A binder for this site on a DinB family protein from Actinomycetes has a mixed surface to satisfy. Aromatic and aliphatic side chains lie among charged ones, and much of the site is loop, where glycines leave the backbone exposed. Nonpolar surface has to be covered without stranding the polar groups beside it.

Target sequence: MASPGPVTRDLLETFDDVHSRTFACLDGLTDTEYLWEPVASCMTLRADTNGVFRADPRPAGDVRPAPFTTIAWRIWHIGADCLRGYGRFFEDESQSGDRHLWPGTATEGIQMLADDWSRFRNRVEALGDDRLLQPIGPRAGAYGHESYLLLALHALDEAAHHGAELGVLRDLYHHGFAA

Starting design, a 74-residue minibinder: SNFFEDLNASDEVIKMADSLEKAIKSGNIDEAKEIAKKVPPDGVYQISGALKYMYDKGYFTEEEYEELIKTLLQ

Predicted complex (target, then binder):
């Protein structure tokens, strides 16, 4: 089995560092904390009449200040919104289904994030250096000329900064923040 | 981030881009036109980008590209 090329290796090592830091940050997350609203009117997960939880959609346009969110919403955003959504541009895509569906419990939400992360990581690993440097192609529309490397770097950027936001939210919760 | 904002395109539109590519690579420009007619308004930017990519790759003539874009836009 051949070793990954240096681009793939360094990219995946950085993904794995972000993964380790993010999931360490989520250790011990309770359902109360998962759905904690730091301020009024947060974007969050909401149950329908059947008890199925769905993430609130992002507001239309460029609303400022951006609405605040629960930890649950940000976990969904990293997982289904970003990592699963970007996964659709790989050749071996599976049917994604409704990307707003998300678990209402911390344990299940963390597991689904881990699954979305693993699937995206595996797709990047399977490409290898040569394919990473190639255009994504027509399924990426206006970004069709951009490389899979740029897509992967964008996914890393989203995961890293939203992962850091989870840390800040947990620190606020554990220090007794109340707006 | 402003990168890949149109990556939020619906699964339907992404699937249409795949079908369009398949039709064009097989030389079936009439099928490609039929797909372009069905693109919803919120998919037009995604599909016009797909067509530009394929044109830049030499998959069809400038006349065919202009016809496909015209069909996409009505």
């Amino acid at each position: 089995m051949a070793s990954p090329g240096p681009v793939t290796r360094d990219l995946l090592e950085t993904f794995d560092d972000v993964h380790s830091r993010t999931f360490a940050c989520l250790d011990g997350l309770t359902d109360t904390e998962y759905l904690w609203e730091p301020v009024a009117s947060c974007m969050t997960l909401r149950a329908d009449t059947n008890g199925v939880f769905r993430a609130d959609p992002r507001p239309a346009g460029d609303v400022r200040p951006a609405p605040f969110t629960t930890i649950a919403w940000r976990i969904w955003h990293i997982g289904a919104d970003c990592l699963r959504g970007y996964g659709r541009f790989f050749e071996d895509e599976s049917q994604s289904g409704d990307r707003h569906l998300w678990p209402g419990t911390a344990t299940e939400g963390i597991q689904m994030l881990a699954d979305d992360w693993s699937r995206f990581r595996n797709r990047v690993e399977a490409l290898g250096d040569d394919r990473l440097l190639q255009p994504i192609g027509p399924r990426a529309g206006a970004y069709g000329h951009e490389s899979y490397l740029l897509l992967a770097l964008h996914a890393l950027d989203e995961a890293a900064h939203h992962g850091a936001e989870l840390g800040v939210l947990r620190d606020l919760y554990h220090h007794g923040f109340a707006a | 981030s402003n990168f890949f904002e149109d990556l939020n395109a619906s699964d339907e539109v992404i699937k249409m881009a795949d079908s369009l590519e398949k039709a064009i690579k097989s030389g079936n420009i009439d099928e490609a036109k039929e797909i372009a007619k069905k693109v919803p308004p919120d998919g037009v930017y995604q599909i016009s980008g797909a067509l530009k990519y394929m044109y830049d790759k030499g998959y069809f003539t400038e006349e065919e590209y202009e016809e496909l874009i015209k069909t996409l836009l009505q």

All structures and binding outcomes described here come from prediction, and none is measured.

The starting design meets the target through its N-terminal loop, helix 1 and helix 3. Each candidate is compared with the working design, the best one up to that point. Mutations always refer to the binder.

With F4L, in the N-terminal loop, predicted affinity increases. The phenylalanine rests against target I136, Y143, L150, L151 and H154, whereas the leucine lies against target R58 and Y86. Binder I14 also gains contact with target R139. Leaving a hydrophobic patch is not an obvious advantage, so the contacts do not fully explain the result. F4L enters the working design.

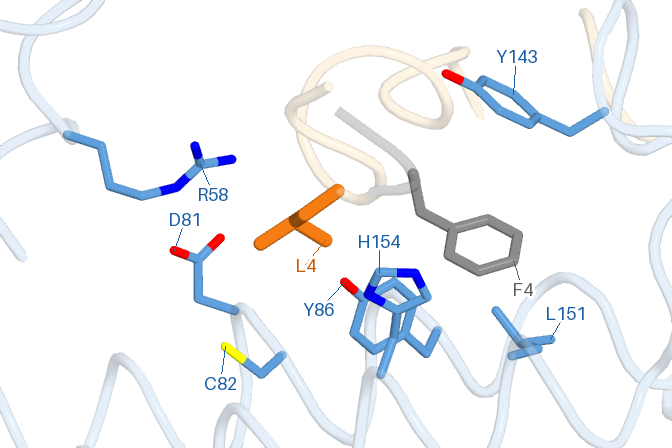
F4L near target R58, Y86, Y143, L151 and H154, with the old side chain in gray, the new one in orange and target residues in blue. Each close-up shows one of several predicted models, with close polar atoms joined by dashes; some don't hold up in repeat predictions, and the text doesn't count them.

L4F+A50S leaves predicted affinity about the same. The restored phenylalanine returns to its former patch, while binder F3 loses target H154. In helix 3, serine keeps the alanine's contact with target P138 and adds a hydrogen bond to its backbone. The two effects cannot be separated, and neither mutation is kept.

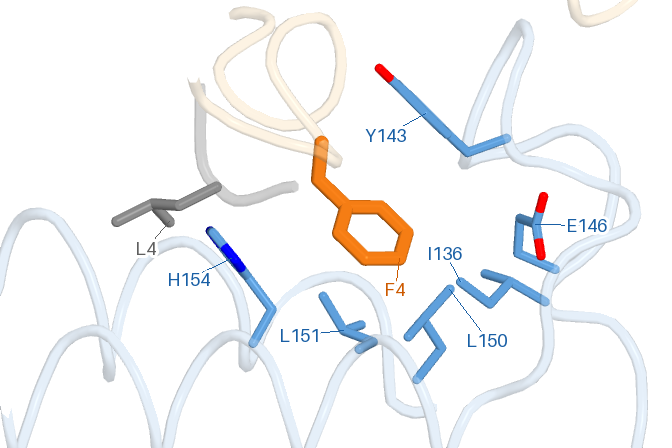
L4F near target I136, Y143, L150, L151 and H154, with the old binder superimposed on the new pose.

Y53L, in helix 3, comes out behind in the prediction. The tyrosine spans target P135, G137, P138, G144 and H145, but leucine reaches neither P135 nor H145. A long, flat ring probably covers this glycine- and proline-rich loop better than a short, branched chain. Y53 stays.

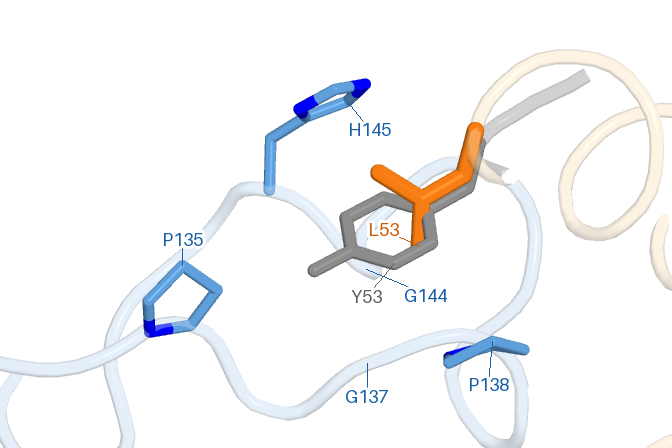
Y53L with target P135, G137, P138, G144 and H145.

F3H+L4V+K57Y is roughly level with the working design in the prediction. Histidine gives up the contacts of F3 with target Y86, Y143 and L151, keeps H154 and hydrogen-bonds to E146. Valine moves from target R58 and Y86 to F89, I136, A140, Y143 and L151, and its backbone bonds to E146. Position 57, in helix 3, remains marginal. The rearrangement is not carried forward.

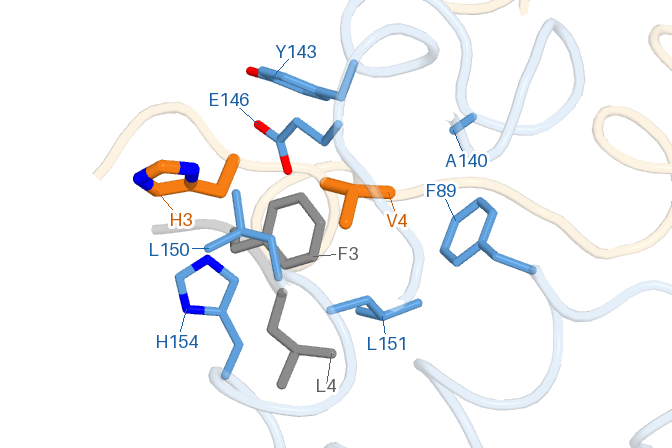
L4V+F3H near target F89, Y143, E146, L151 and H154, with the old binder superimposed on the new pose.

For I14V+G49N, the predicted effect is strongly negative, and the binder can no longer be placed reliably. In the working design, I14 of helix 1 sits against target R88, F89 and R139, and G49 of helix 3 grazes target G141 and A142. Shortening the first could leave a gap and enlarging the second could cause crowding, but this candidate cannot distinguish the two. Both are discarded.

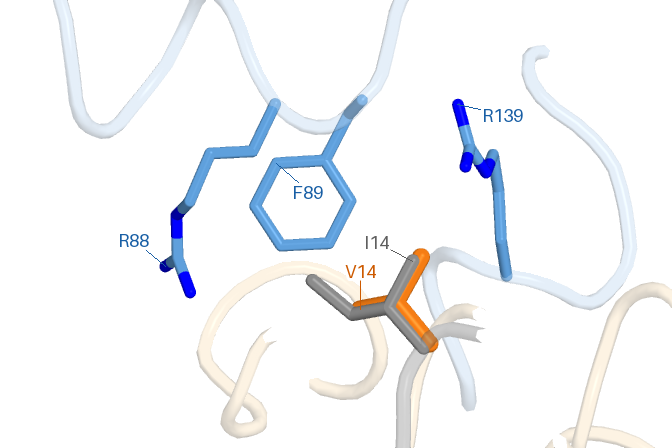
I14V with target R88, F89 and R139, the variant superimposed on the earlier design's pose.

N2K+F3N is a better predicted binder. N2 has no stable contact, whereas lysine lies along target E146 and L150 and forms a salt bridge with E146. Position 3 exchanges its packing on target Y86, Y143, L151 and H154 for a backbone hydrogen bond to Y143. Binder D11 also gains hydrogen bonds to target S96. These polar contacts plausibly outweigh the lost ring, and the pair joins the working design.

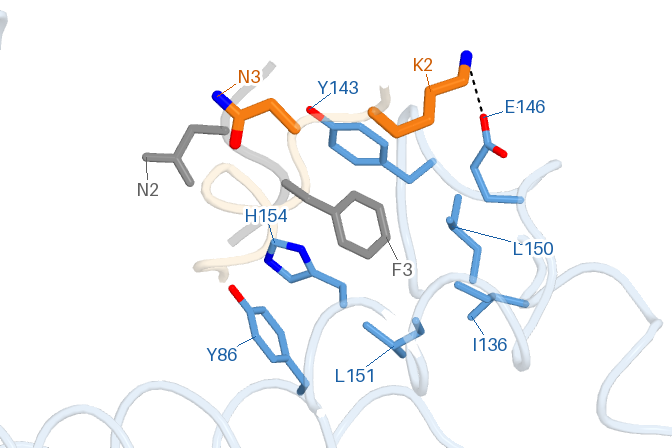
F3N+N2K near target Y86, Y143, E146, L150 and H154.

Predicted affinity decreases with N8L. This loop asparagine only brushes target R88. The leucine settles against target D81, G85 and Y86 and makes a backbone hydrogen bond to R99, but binder D11 loses its bonds to target S96 and G97. The new packing may pull the loop away from those partners, and it puts a nonpolar group beside a carboxylate. N8 is retained.

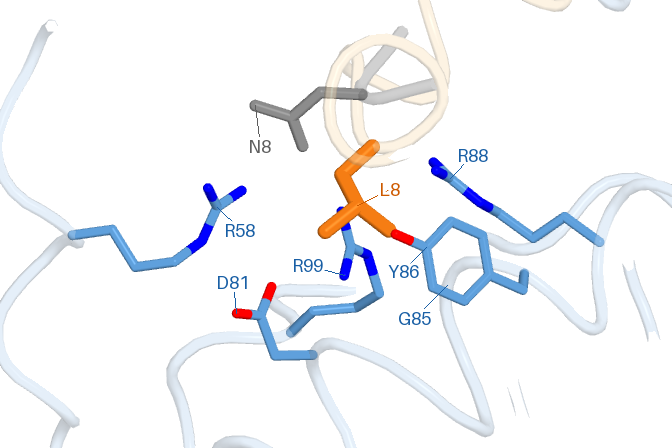
N8L with target D81, G85, Y86, R88 and R99.

A9V+S10P+K57E comes out ahead in the prediction. The mutated positions keep much the same contacts: the backbone of position 9 still bonds to target R88, position 10 skims R88, and position 57 skims target H145. Binder D11 even loses some contacts with target Q95, S96 and G97. The interface does not account for the gain, although proline may stiffen the approach to helix 1. All three mutations are carried forward.

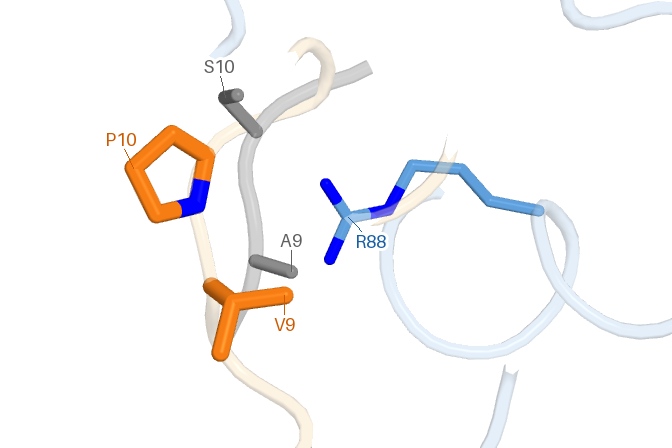
A9V+S10P beside target R88.

E21Q+M54R+E57M is a far poorer predicted binder, with no dependable pose. In the working design, E21 of helix 1 and M54 of helix 3 both rest on target P138, and E57 is at the edge of target H145. The mutations remove two negative charges and add a positive one, which may be unfavorable at an arginine-bearing site. No single cause is isolated, and the set is dropped.

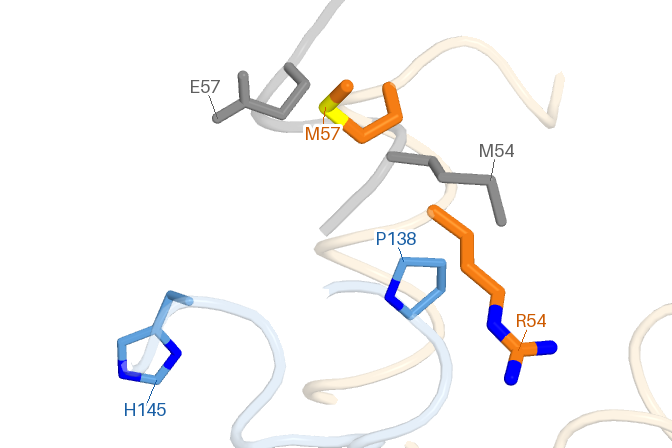
E57M+M54R near target P138 and H145.

With G49L, predicted affinity decreases sharply. Leucine presses on target G141 and A142, which glycine only grazes, while binder Y45 loses target A142, L7 loses target A140 and D6 loses its hydrogen bond to target Y143. Helix 3 probably lies too close to the target loop to admit a large side chain here, which would also fit the earlier candidate containing G49N. The glycine stays.

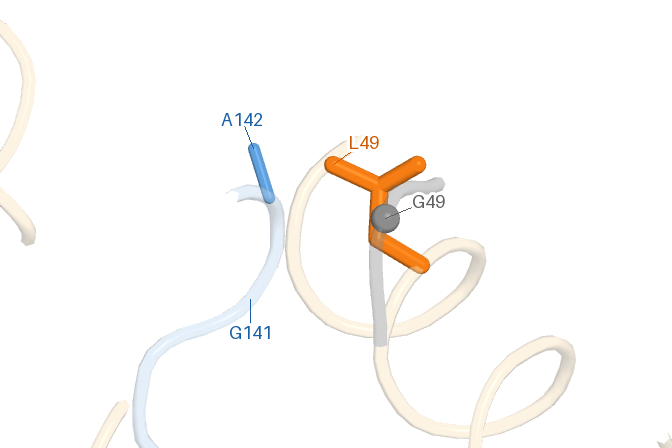
G49L against target G141 and A142.

L7H, in the N-terminal loop, comes out far behind in the prediction. Leucine packs against target F89, A140 and Y143 and bonds through its backbone to R88. Histidine instead moves to target D81, C82 and Y86, hydrogen-bonding to D81 and, through its backbone, to R99. The salt bridge from binder K2 and the hydrogen bond from binder D6 both disappear. A polar ring apparently fails to hold the loop on the nonpolar patch, and L7 is retained.

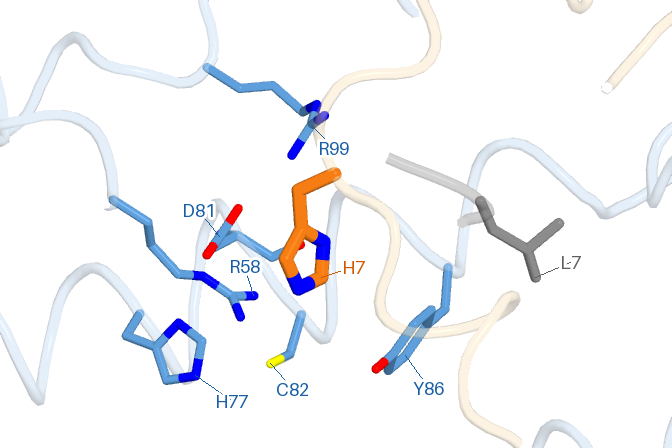
L7H near target D81, C82, Y86 and R99, with the old binder superimposed on the new pose.

The predicted effect of L7F+E57A is about neutral. Phenylalanine keeps target F89 and Y143 and extends to Y86, I136, E146, L150, L151 and H154, while alanine makes no stable contact. The pose shifts, and binder D11 gains a salt bridge with target R99, but the K2 salt bridge and the backbone bond from position 7 to target R88 are lost. Gains and losses seem to cancel, and the working design is unchanged.

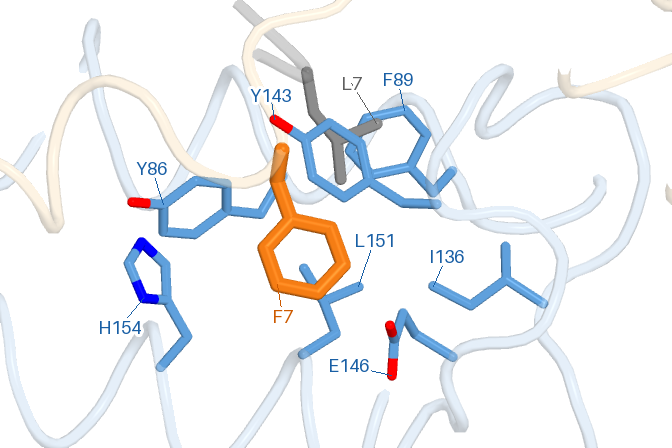
L7F among target Y86, F89, I136, Y143, L151 and H154.

For Y45L+Q46D+Y53K, predicted affinity decreases steeply, and no reliable pose emerges. All three helix 3 residues contact one target loop in the working design: Y45 at A142, Q46 at G141 and the R139 backbone, and Y53 at G137, P138, G144 and H145. Removing two rings and introducing two charges probably suits this surface poorly, though the individual contributions are unknown. None is kept.

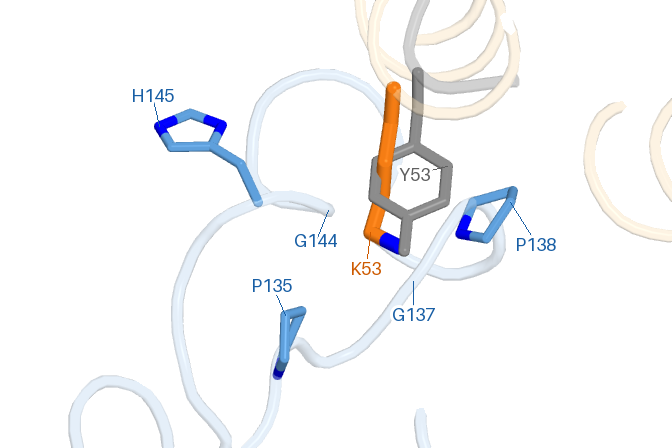
Y53K with target P135, G137, P138, G144 and H145.

L4A+Q46N is a poorer predicted binder. L4, which now packs against target L151 and H154, gives way to an alanine that hardly reaches the surface. The shorter amide at position 46 keeps target G141 but bonds to the backbone of A142 instead of R139. Binder K2 and N3 also lose their polar contacts. Either truncation could be responsible, and both are set aside.

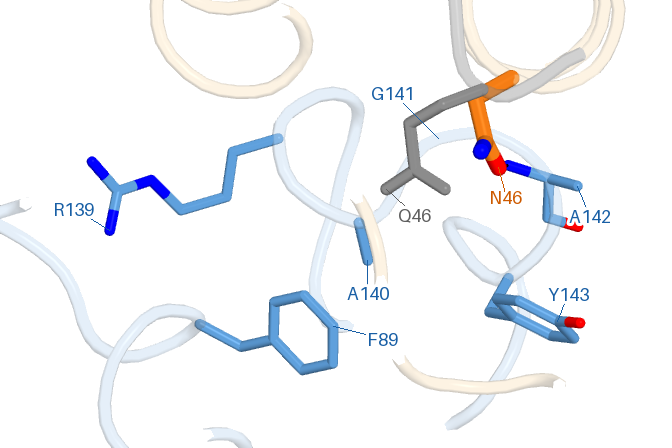
Q46N near target R139, A140, G141 and A142.

I14L makes no appreciable difference to predicted affinity. Leucine contacts the same target residues as isoleucine, R88, F89 and R139, which suggests that either branching pattern can fit between the aromatic ring and the arginines. The working design keeps I14.

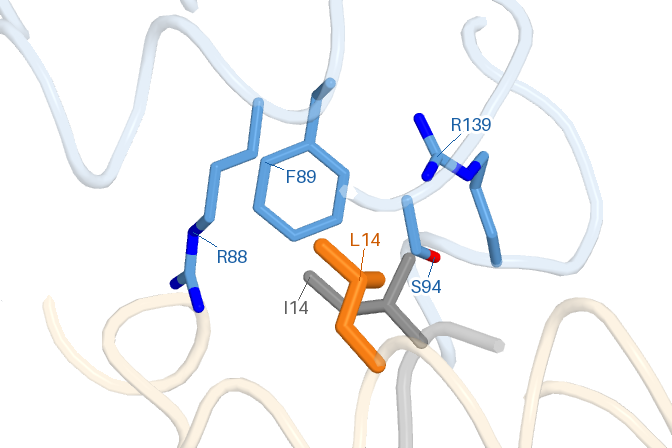
I14L with target R88, F89 and R139.

The predicted effect of L4I+D18T+E57R is strongly negative. Isoleucine retains target L151 and H154 and adds Y143. Threonine in helix 1 cannot replace the salt bridge from D18 to target R139, and arginine at position 57 only skims target P135. Binder K2 and N3 again lose their polar contacts. The lost ion pairs and added positive charge are plausible causes, but no mutation is isolated and none is adopted.

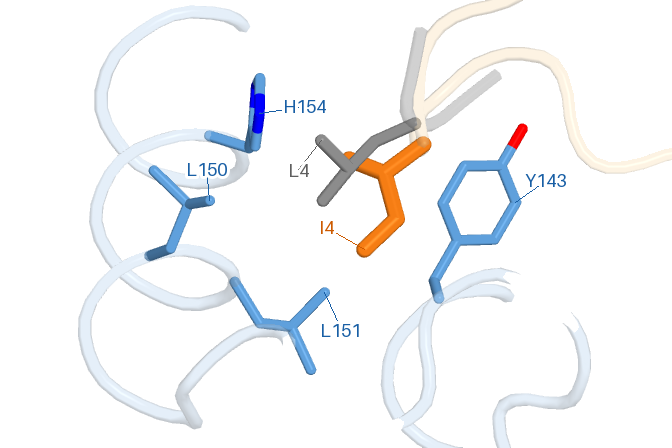
L4I with target Y143, L150, L151 and H154.

Q46H comes out ahead in the prediction. Glutamine contacts target G141 and hydrogen-bonds to the R139 backbone. Histidine preserves both interactions, adds a bond to the G141 backbone and packs against target F89 and A140. The imidazole seems to suit a spot where exposed backbone borders nonpolar surface, and Q46H enters the working design.

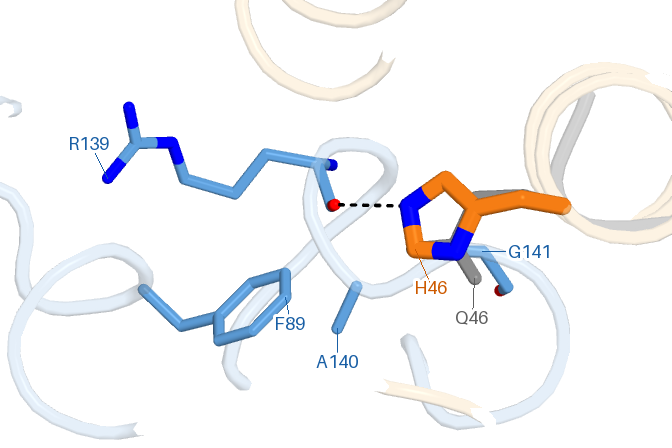
Q46H with target F89, R139, A140 and G141.

The best design overall carries N2K+F3N+F4L+A9V+S10P+Q46H+K57E. It is a far better predicted binder than the starting design, and its interface is modelled with confidence.

Final design: SKNLEDLNVPDEVIKMADSLEKAIKSGNIDEAKEIAKKVPPDGVYHISGALKYMYDEGYFTEEEYEELIKTLLQ

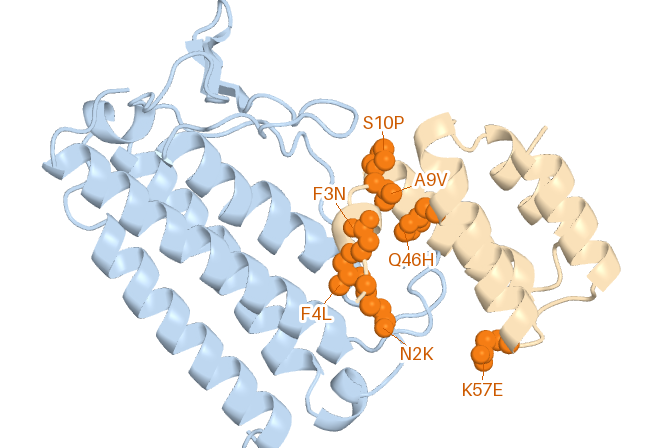
The final complex, with the target in pale blue, the binder in pale orange and side chains that differ from the start as orange spheres.

The predictions favor a binder that combines nonpolar anchors with nearby polar contacts. In the N-terminal loop, they favor a hydrophobic residue at position 7 against target F89 and Y143, leucine at position 4, and the pair K2 and N3, which engages target E146 and Y143. In helix 1, isoleucine or leucine at position 14 lies against target F89 and the neighboring arginines, while D11 and D18 pair with target R88 and R139. In helix 3, the favored arrangement is histidine at 46 for packing and backbone hydrogen bonds, glycine at 49 for close approach, and tyrosine at 53 across the target loop around P138.

The predictions disfavor bulk at position 49, histidine at 7, and leucine at 8 or 53. Combinations that replace acidic residues and add arginine also fare badly, although the role of charge is not isolated. New contacts at a mutated position are a poor guide to predicted affinity when they come at the expense of established ones elsewhere.